# Tuning a nanobody against an eCIS core domain-containing protein

The target is an eCIS core domain-containing protein from Bacteroidota, and the sequence used here may be just one domain of it.

Target sequence: MKVRIKENSLLAKIAARKMKADKVAIVFGNTIHLHQTTRTEFLDNKEWVCHELKHVEQYKRNGFVVFICKYLFDWLKNGYYNNKFEVEARRSELEIEKIKTTEFI

The binder is a 119-residue nanobody.

Starting sequence: EVQLVESGGGLVQPGGSLRLSCAASGRTSSSYAMGWFRQAPGQEREFVALINPGGSFTDYSDSAKGRFTISRDNAKNTVYLQMNSLKPEDTGVYFCAALSLFSGSPDYWGQGTQVTVSS

Backbone model:
Amino acid sequence: MKVRIKENSLLAKIAARKMKADKVAIVFGNTIHLHQTTRTEFLDNKEWVCHELKHVEQYKRNGFVVFICKYLFDWLKNGYYNNKFEVEARRSELEIEKIKTTEFI
Amino acid sequence: EVQLVESGGGLVQPGGSLRLSCAASGRTSSSYAMGWFRQAPGQEREFVALINPGGSFTDYSDSAKGRFTISRDNAKNTVYLQMNSLKPEDTGVYFCAALSLFSGSPDYWGQGTQVTVSS
Repeated sequence: MKVRIKENSLLAKIAARKMKADKVAIVFGNTIHLHQTTRTEFLDNKEWVCHELKHVEQYKRNGFVVFICKYLFDWLKNGYYNNKFEVEARRSELEIEKIKTTEFI
Repeated sequence: EVQLVESGGGLVQPGGSLRLSCAASGRTSSSYAMGWFRQAPGQEREFVALINPGGSFTDYSDSAKGRFTISRDNAKNTVYLQMNSLKPEDTGVYFCAALSLFSGSPDYWGQGTQVTVSS
């Protein structure tokens, strides 16, 4: 699986402002957009990487637009931390073997 | 390294209020997102509330929303949970947690403080 990492991303900066967060990794399709963290720092945090790789899978499973709609709807229904897609991502944080089968471009 | 110590738990009647405190210590304690989780006997630990490092973004579980308020005072390295309109279902051990990643699993846990809501 090929996954792109984009440092200093405008999308991640906008998301950080909307969520009022400092460091952000936000997945958009097959691209992990970073704000206030580098590629090296991000990749050294295996649990964070696995968390975001689950979001890439969620995009692939649902389709781009449909996933965004489902994510936002679940956020309204269950809140941010208990959003079912965030719960799934957190449960995947220990699946570090998936990193070995991922090509980061 | 972050150390977390909760206080303010106790016995309260239904409809009552409690204010929990969590004293955080460590070189970078103010840079963490902070949360409150609770665990009833025989249940899994569940999310209650979350606050970002700056204090400007909060999130609540459905059961907490409208009744509980999380806040923090970074000058005192302390996080609070104001719990109003308490119900018997709120009974449990309340844990303070520190998260290095806002959406991630907690990295550090406190020892917990007991909250009992009973008539």

The site combines target loop residues, including Y80, Y81 and N82, with helical residues such as W48, W75, R90 and E93. The nanobody meets it with two loops, CDR2 and CDR3, and with framework residues F37 and F47, which rest against target Y81. Numbering is sequential along each chain rather than by an antibody scheme.

All structures and binding effects here are computed, not measured in a lab. Every mutation is in the binder, and each design is built on, and compared with, the best design so far.

## L50R, S56R and S105K

Are these three mutations bad news for binding?

Result: Yes, predicted binding is far worse, and no reliable pose emerges.

In CDR2, L50 grazes target Y81 and S56 grazes target K20, while S105 in CDR3 hydrogen-bonds to target E93. Three long, positive side chains may crowd the site, but none can be blamed individually.

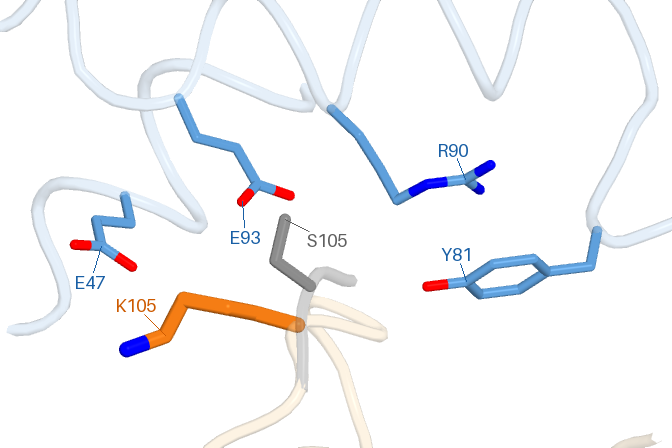
S105K overlaid on the earlier pose near E93 and R90, with the old side chain gray, the new one orange and target residues blue. Dashes in these pictures mark polar contacts in a single prediction; some don't hold up in repeat predictions, and the text doesn't count them.

## D59Y, F102Y and S103Y

Tighter or looser binding with these three tyrosines?

Result: Much looser, the prediction says, with no dependable pose.

All three original residues touch target Y80. D59, in CDR2, also hydrogen-bonds to the backbone of target Y80 and Y81, which a bulky ring might struggle to reproduce.

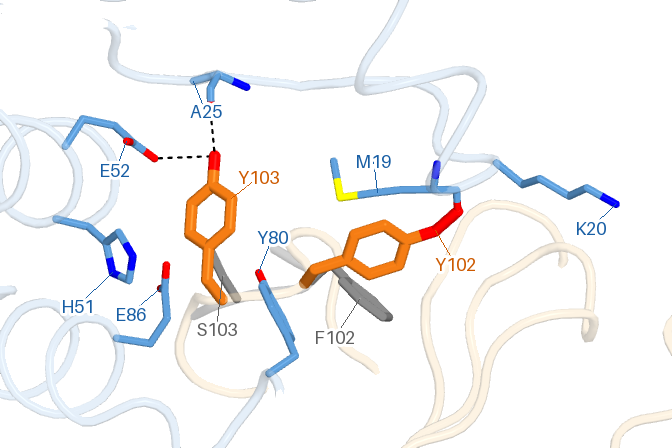
S103Y and F102Y with target M19, H51 and Y80.

## S56N, D59N and G104I

How would binding shift with this trio?

Result: It is predicted to weaken sharply, leaving the pose uncertain.

D59N removes a charge, and G104I adds a branched side chain where the CDR3 backbone hydrogen-bonds to target Y81. Either could matter, as could S56N.

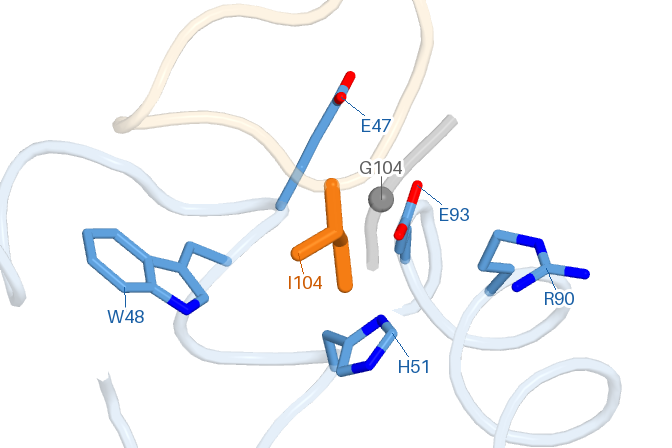
G104I overlaid on the earlier pose near target W48, H51 and R90.

## D59L

Does the D59L variant hold the target more tightly?

Result: Seemingly not; its predicted grip loosens drastically, and it finds no settled pose.

Leucine is about the size of aspartate, but its side chain cannot accept hydrogen bonds. This lone mutation suggests that the bonds to the backbone of target Y80 and Y81 anchor the interface.

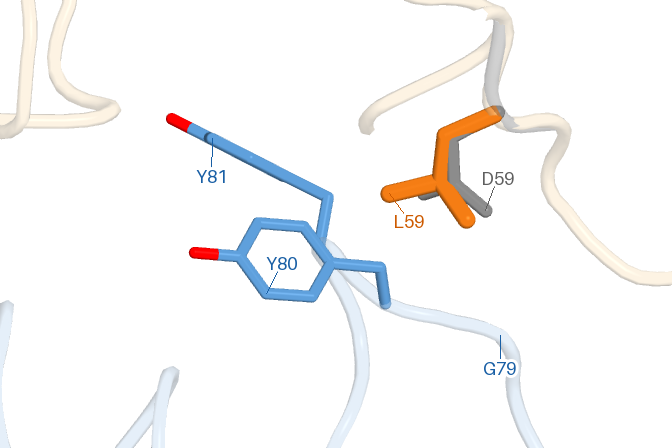
D59L overlaid on the earlier pose beside target G79, Y80 and Y81.

## S105T

Would S105T leave the nanobody binding any differently?

Result: Yes, more weakly in the prediction.

Threonine keeps the hydrogen bond to target E93, but neighboring contacts rearrange. Binder F102 moves from target Y80 to W48, binder S103 reaches target H51, and binder L99 and L101 lose their packing. The added methyl group may nudge CDR3.

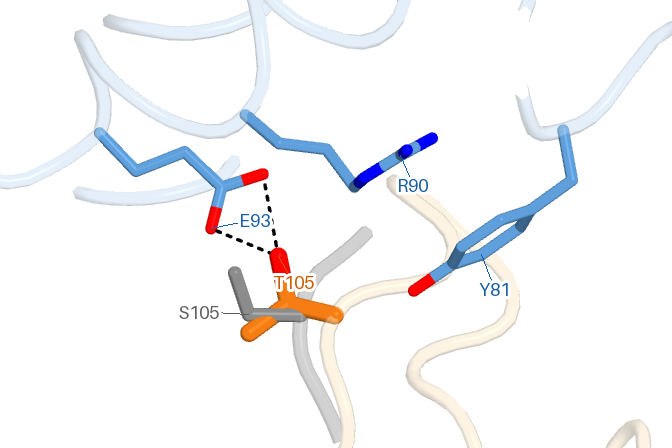
S105T with target Y81, R90 and E93.

## L50M

Is L50M a setback for binding?

Result: Yes, predicted binding weakens.

Where leucine only brushes target Y81, the more flexible methionine lies against target Y80. CDR3 rearranges just as it does with S105T, and the new contact brings no net benefit.

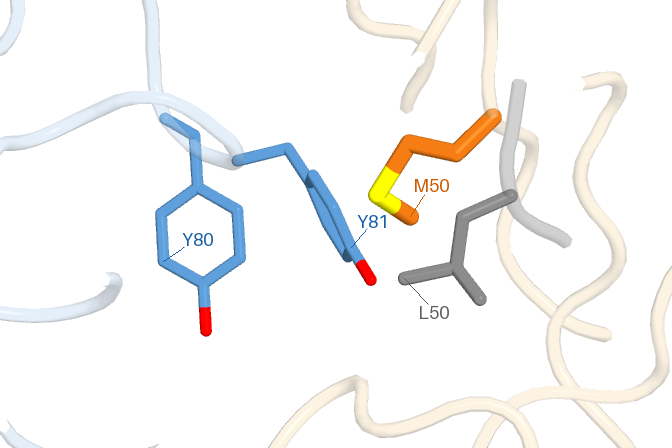
L50M with target Y80 and Y81.

## S56G, F102Y and S103P

Do these three tighten or loosen binding?

Result: Neither, really; predicted binding is about the same.

Binder G56 still skims target K20, and binder Y102 adds target M19 to its Y80 contact. Binder P103 keeps its backbone bond to target R90 and gains target Y81 and E86. More contact need not mean a better design.

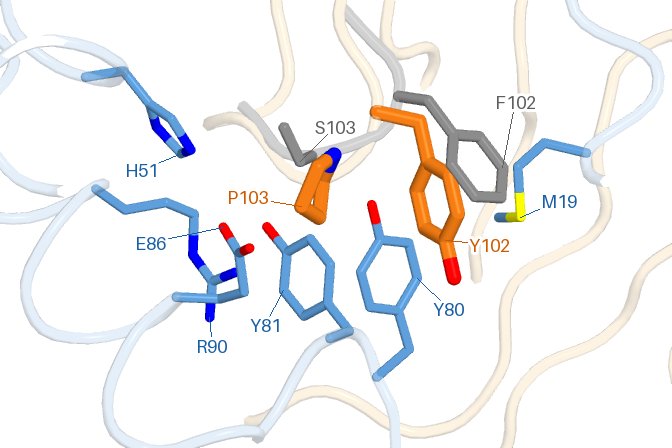
S103P and F102Y with target M19, Y80, E86 and R90.

## S56R, D59F and F102M

What would these mutations do to binding?

Result: It would likely weaken greatly; the model cannot place the binder with confidence.

Like leucine, phenylalanine lacks the oxygens that binder D59 offers the target backbone. That is a plausible cause, though the other two mutations may contribute.

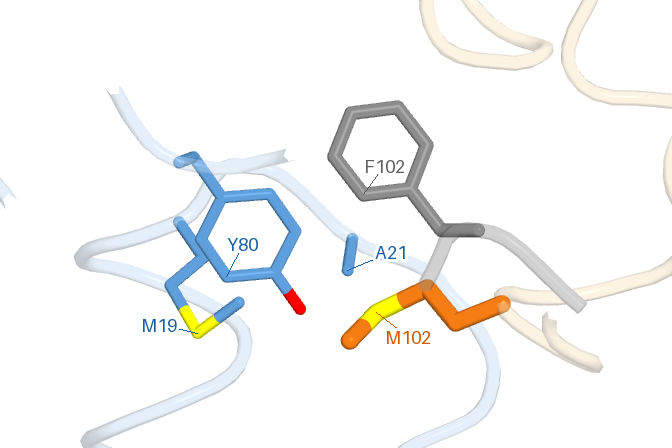
F102M overlaid on the earlier pose near target M19, A21 and Y80.

## N52Y, F102A and S105L

Does this variant hold on more tightly?

Result: Seemingly not; its computed grip is far weaker, with no clear pose.

F102A removes a ring from target Y80, S105L removes the hydroxyl that bonds to target E93, and N52Y adds bulk in CDR2 near target K20. Their effects cannot be separated.

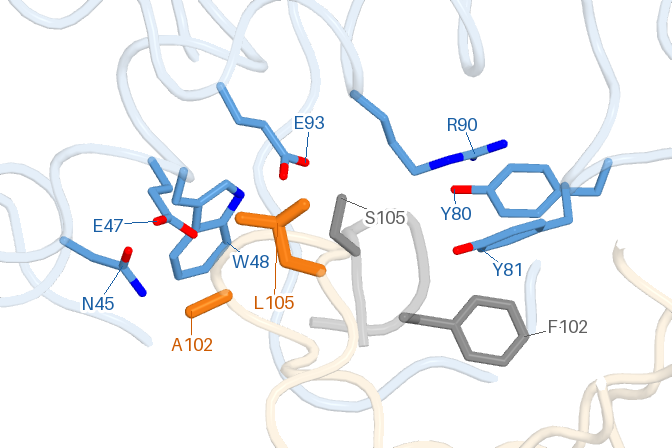
F102A and S105L overlaid on the earlier pose near target W48, Y80 and E93.

## S56R, L101F and S103T

Would these three make any difference to binding?

Result: Yes, it is predicted to be weaker.

The pose shifts. In CDR3, residue 101 trades target W48 for K23, and residue 103 leaves target Y80 and R90 for W48, H51 and a hydrogen bond to E93. Binder R56 presses against target K20, where repulsion between positive charges may offset any gains.

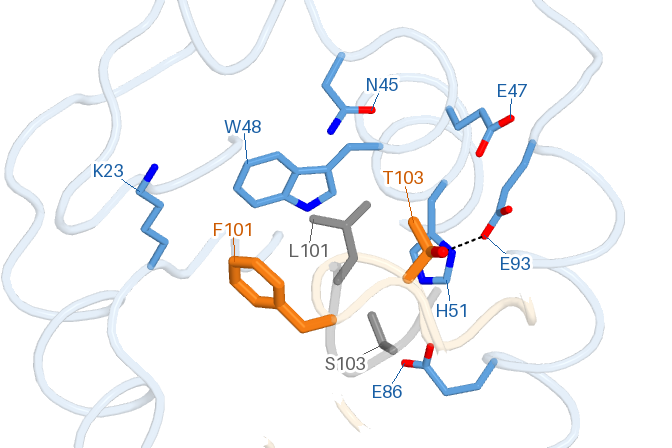
S103T and L101F with target K23, W48, H51 and E93.

## S56G, G104M and D107L

Is this combination bad news for binding?

Result: No, it is good news: predicted binding improves, and all three mutations carry forward.

Binder M104 replaces glycine's backbone hydrogen bond with side-chain packing on target Y81, a natural pairing of methionine with an aromatic ring. Binder G56 still only skims target K20, and residue 107, in CDR3, makes no lasting contact.

Binder F102 moves to target W48, while binder S103 meets target H51 and bonds to E93. A similar rearrangement appears in weaker designs, so the methionine is the more appealing explanation, though it is not tested alone.

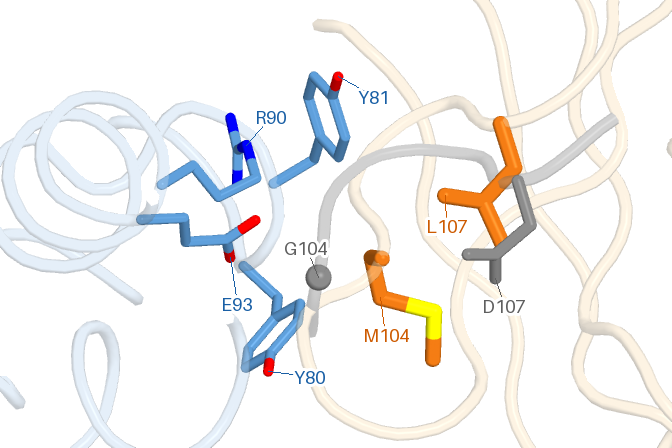
G104M and D107L with target Y80, Y81, R90 and E93.

## F57T, D59F and F102W

Tighter or looser after these three?

Result: Far looser in the model, with no trustworthy pose.

The D59 hydrogen bonds go again, along with the F57 ring that rests on target W75 and Y80 from CDR2. Tryptophan also adds bulk where binder F102 meets target K23 and W48.

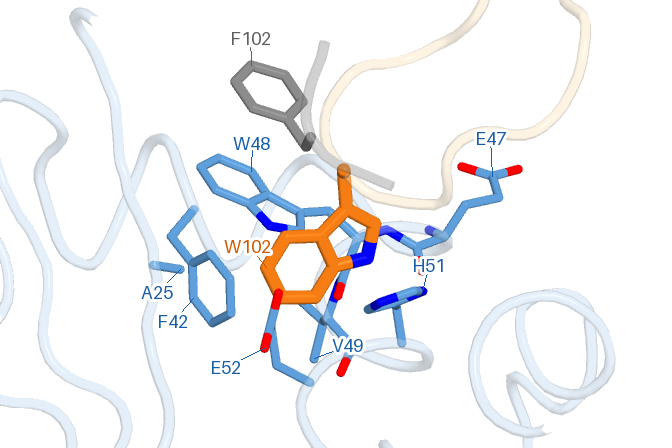
F102W overlaid on the earlier pose near target E47, W48 and H51.

## S105T, alongside M104

How would binding respond to S105T in this setting?

Result: It would probably not shift, going by the prediction.

Both hydroxyls bond to target E93. The earlier penalty is absent, perhaps because CDR3 has already rearranged. S105 stays.

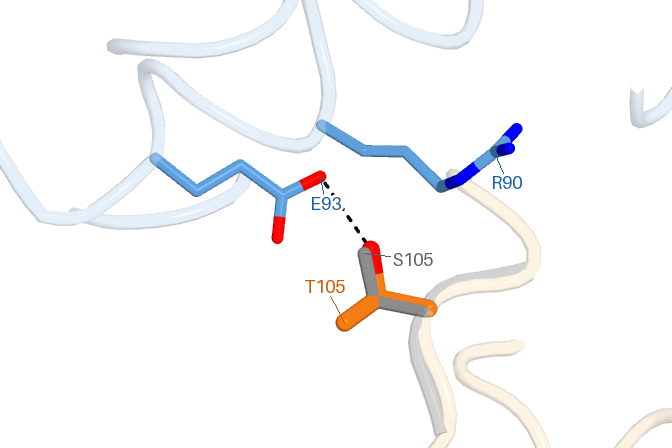
S105T with target R90 and E93.

## P106S

Does the P106S variant grip more tightly?

Result: Seemingly not; predicted binding falls steeply and the pose becomes unreliable.

P106, in CDR3, only just reaches target Y81, so lost contact hardly explains this. Proline restricts the backbone and may hold the loop in its binding shape.

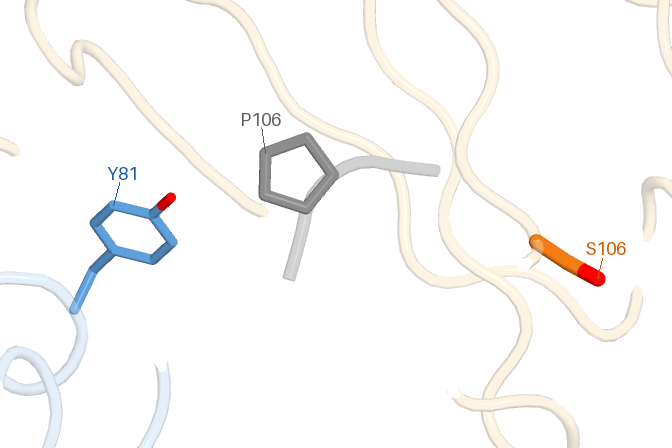
P106S overlaid on the earlier pose beside target Y81.

## F57L

Would F57L change how well the nanobody binds?

Result: Yes, it is expected to bind more weakly.

Leucine keeps target Y80 but loses W75. The larger, flat phenylalanine seems better suited to spanning these two aromatic residues.

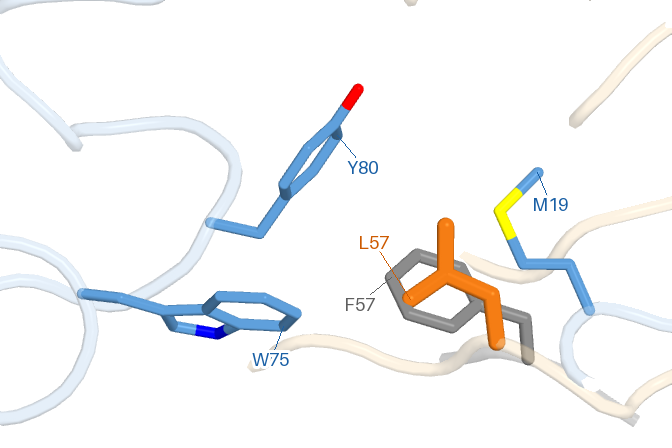
F57L with target M19, W75 and Y80.

## F102Y, S103T and L107S

Do these CDR3 mutations spell trouble for binding?

Result: No, predicted binding strengthens, and this becomes the best design so far.

Binder Y102 keeps target K23 and W48, and residue 107 still has no steady contact. Binder T103 retains the hydrogen bond to target E93 and extends its packing from H51 to W48 and E93. Binder F47 also regains target N82.

Threonine's methyl group may improve the fit, but the credit belongs to the set. The same threonine appears in an earlier, weaker design with different partners.

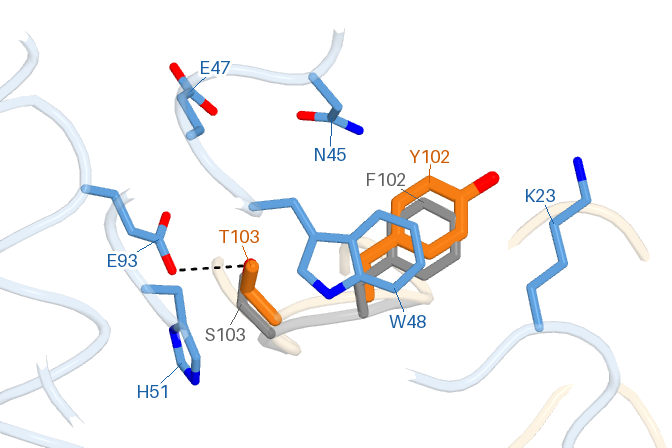
S103T and F102Y with target K23, W48, H51 and E93.

## L101P

Tighter or looser binding after L101P?

Result: Much tighter, by prediction, and the proline carries forward.

Neither leucine nor proline makes steady contact with the target in this setting, so contacts do not explain the gain. Proline may stiffen CDR3 in a shape that presents residues 102 to 105 well.

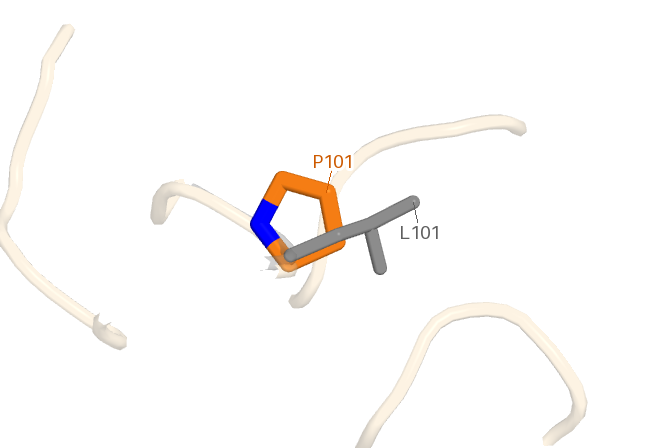
L101P, with no target residue close enough to be drawn.

## S105T, alongside P101

How would binding shift with S105T now?

Result: Predicted binding stays about where it is.

Threonine keeps the bond to target E93 and adds packing against target R90 and E93, without evident benefit. Serine stays.

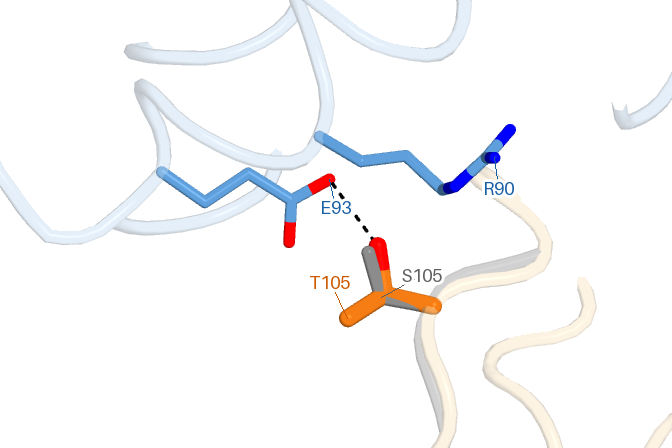
S105T beside target R90 and E93.

## N52S, T103Y and M104L

Does this variant hold the target more firmly?

Result: Seemingly not; its modelled grip loosens.

By now, binder N52 hydrogen-bonds to the backbone of target M19 and K20, and the shorter serine loses both bonds. Binder Y103 switches its hydrogen bond from target E93 to E47, while binder L104 touches target Y80 as well as Y81. The lost bonds may outweigh the extra packing.

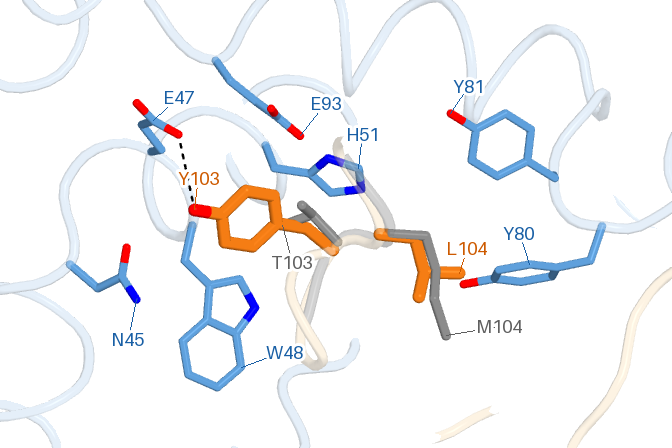
T103Y and M104L with target E47, Y80, Y81 and E93.

## The best design overall

The best design carries S56G, L101P, F102Y, S103T, G104M and D107S. It is predicted to bind far better than the starting nanobody, with a confidently modelled interface.

Final sequence: EVQLVESGGGLVQPGGSLRLSCAASGRTSSSYAMGWFRQAPGQEREFVALINPGGGFTDYSDSAKGRFTISRDNAKNTVYLQMNSLKPEDTGVYFCAALSPYTMSPSYWGQGTQVTVSS

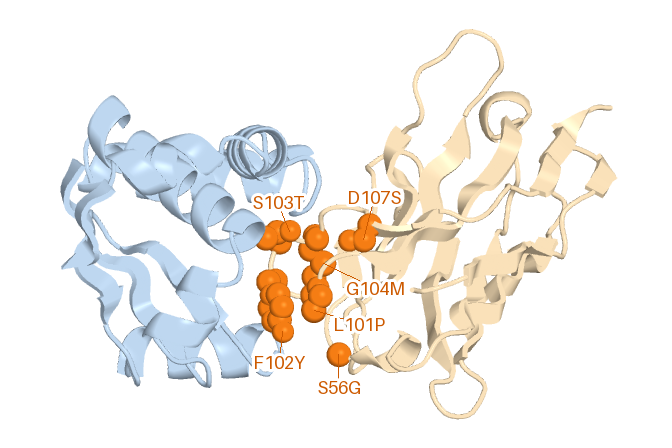
The final complex, with the target pale blue, the binder pale orange and side chains that differ from the start as orange spheres.

## What this target wants

The predictions favor a binder that grips the target's Y80–Y81 loop. Aspartate at binder position 59 bonds to that backbone, and every design replacing it loses a reliable pose. Hydrophobic binder residues F37, F47, L50 and M104 surround target Y81, while aromatic F57 spans target M19, W75 and Y80. Binder N52 adds hydrogen bonds to the backbone of target M19 and K20.

In CDR3, the favored arrangement is an aromatic ring at 102 against target K23 and W48, and small hydroxyl side chains at 103 and 105 bonded to target E93. Prolines at 101 and 106 each matter greatly, probably by shaping the loop.

The predictions argue against removing D59 or P106, trading F57 for leucine, or trading L50 for methionine. Arginine at 56, next to target K20, also looks unwise, though it appears only in combinations. Extra contacts alone are no promise of tighter predicted binding.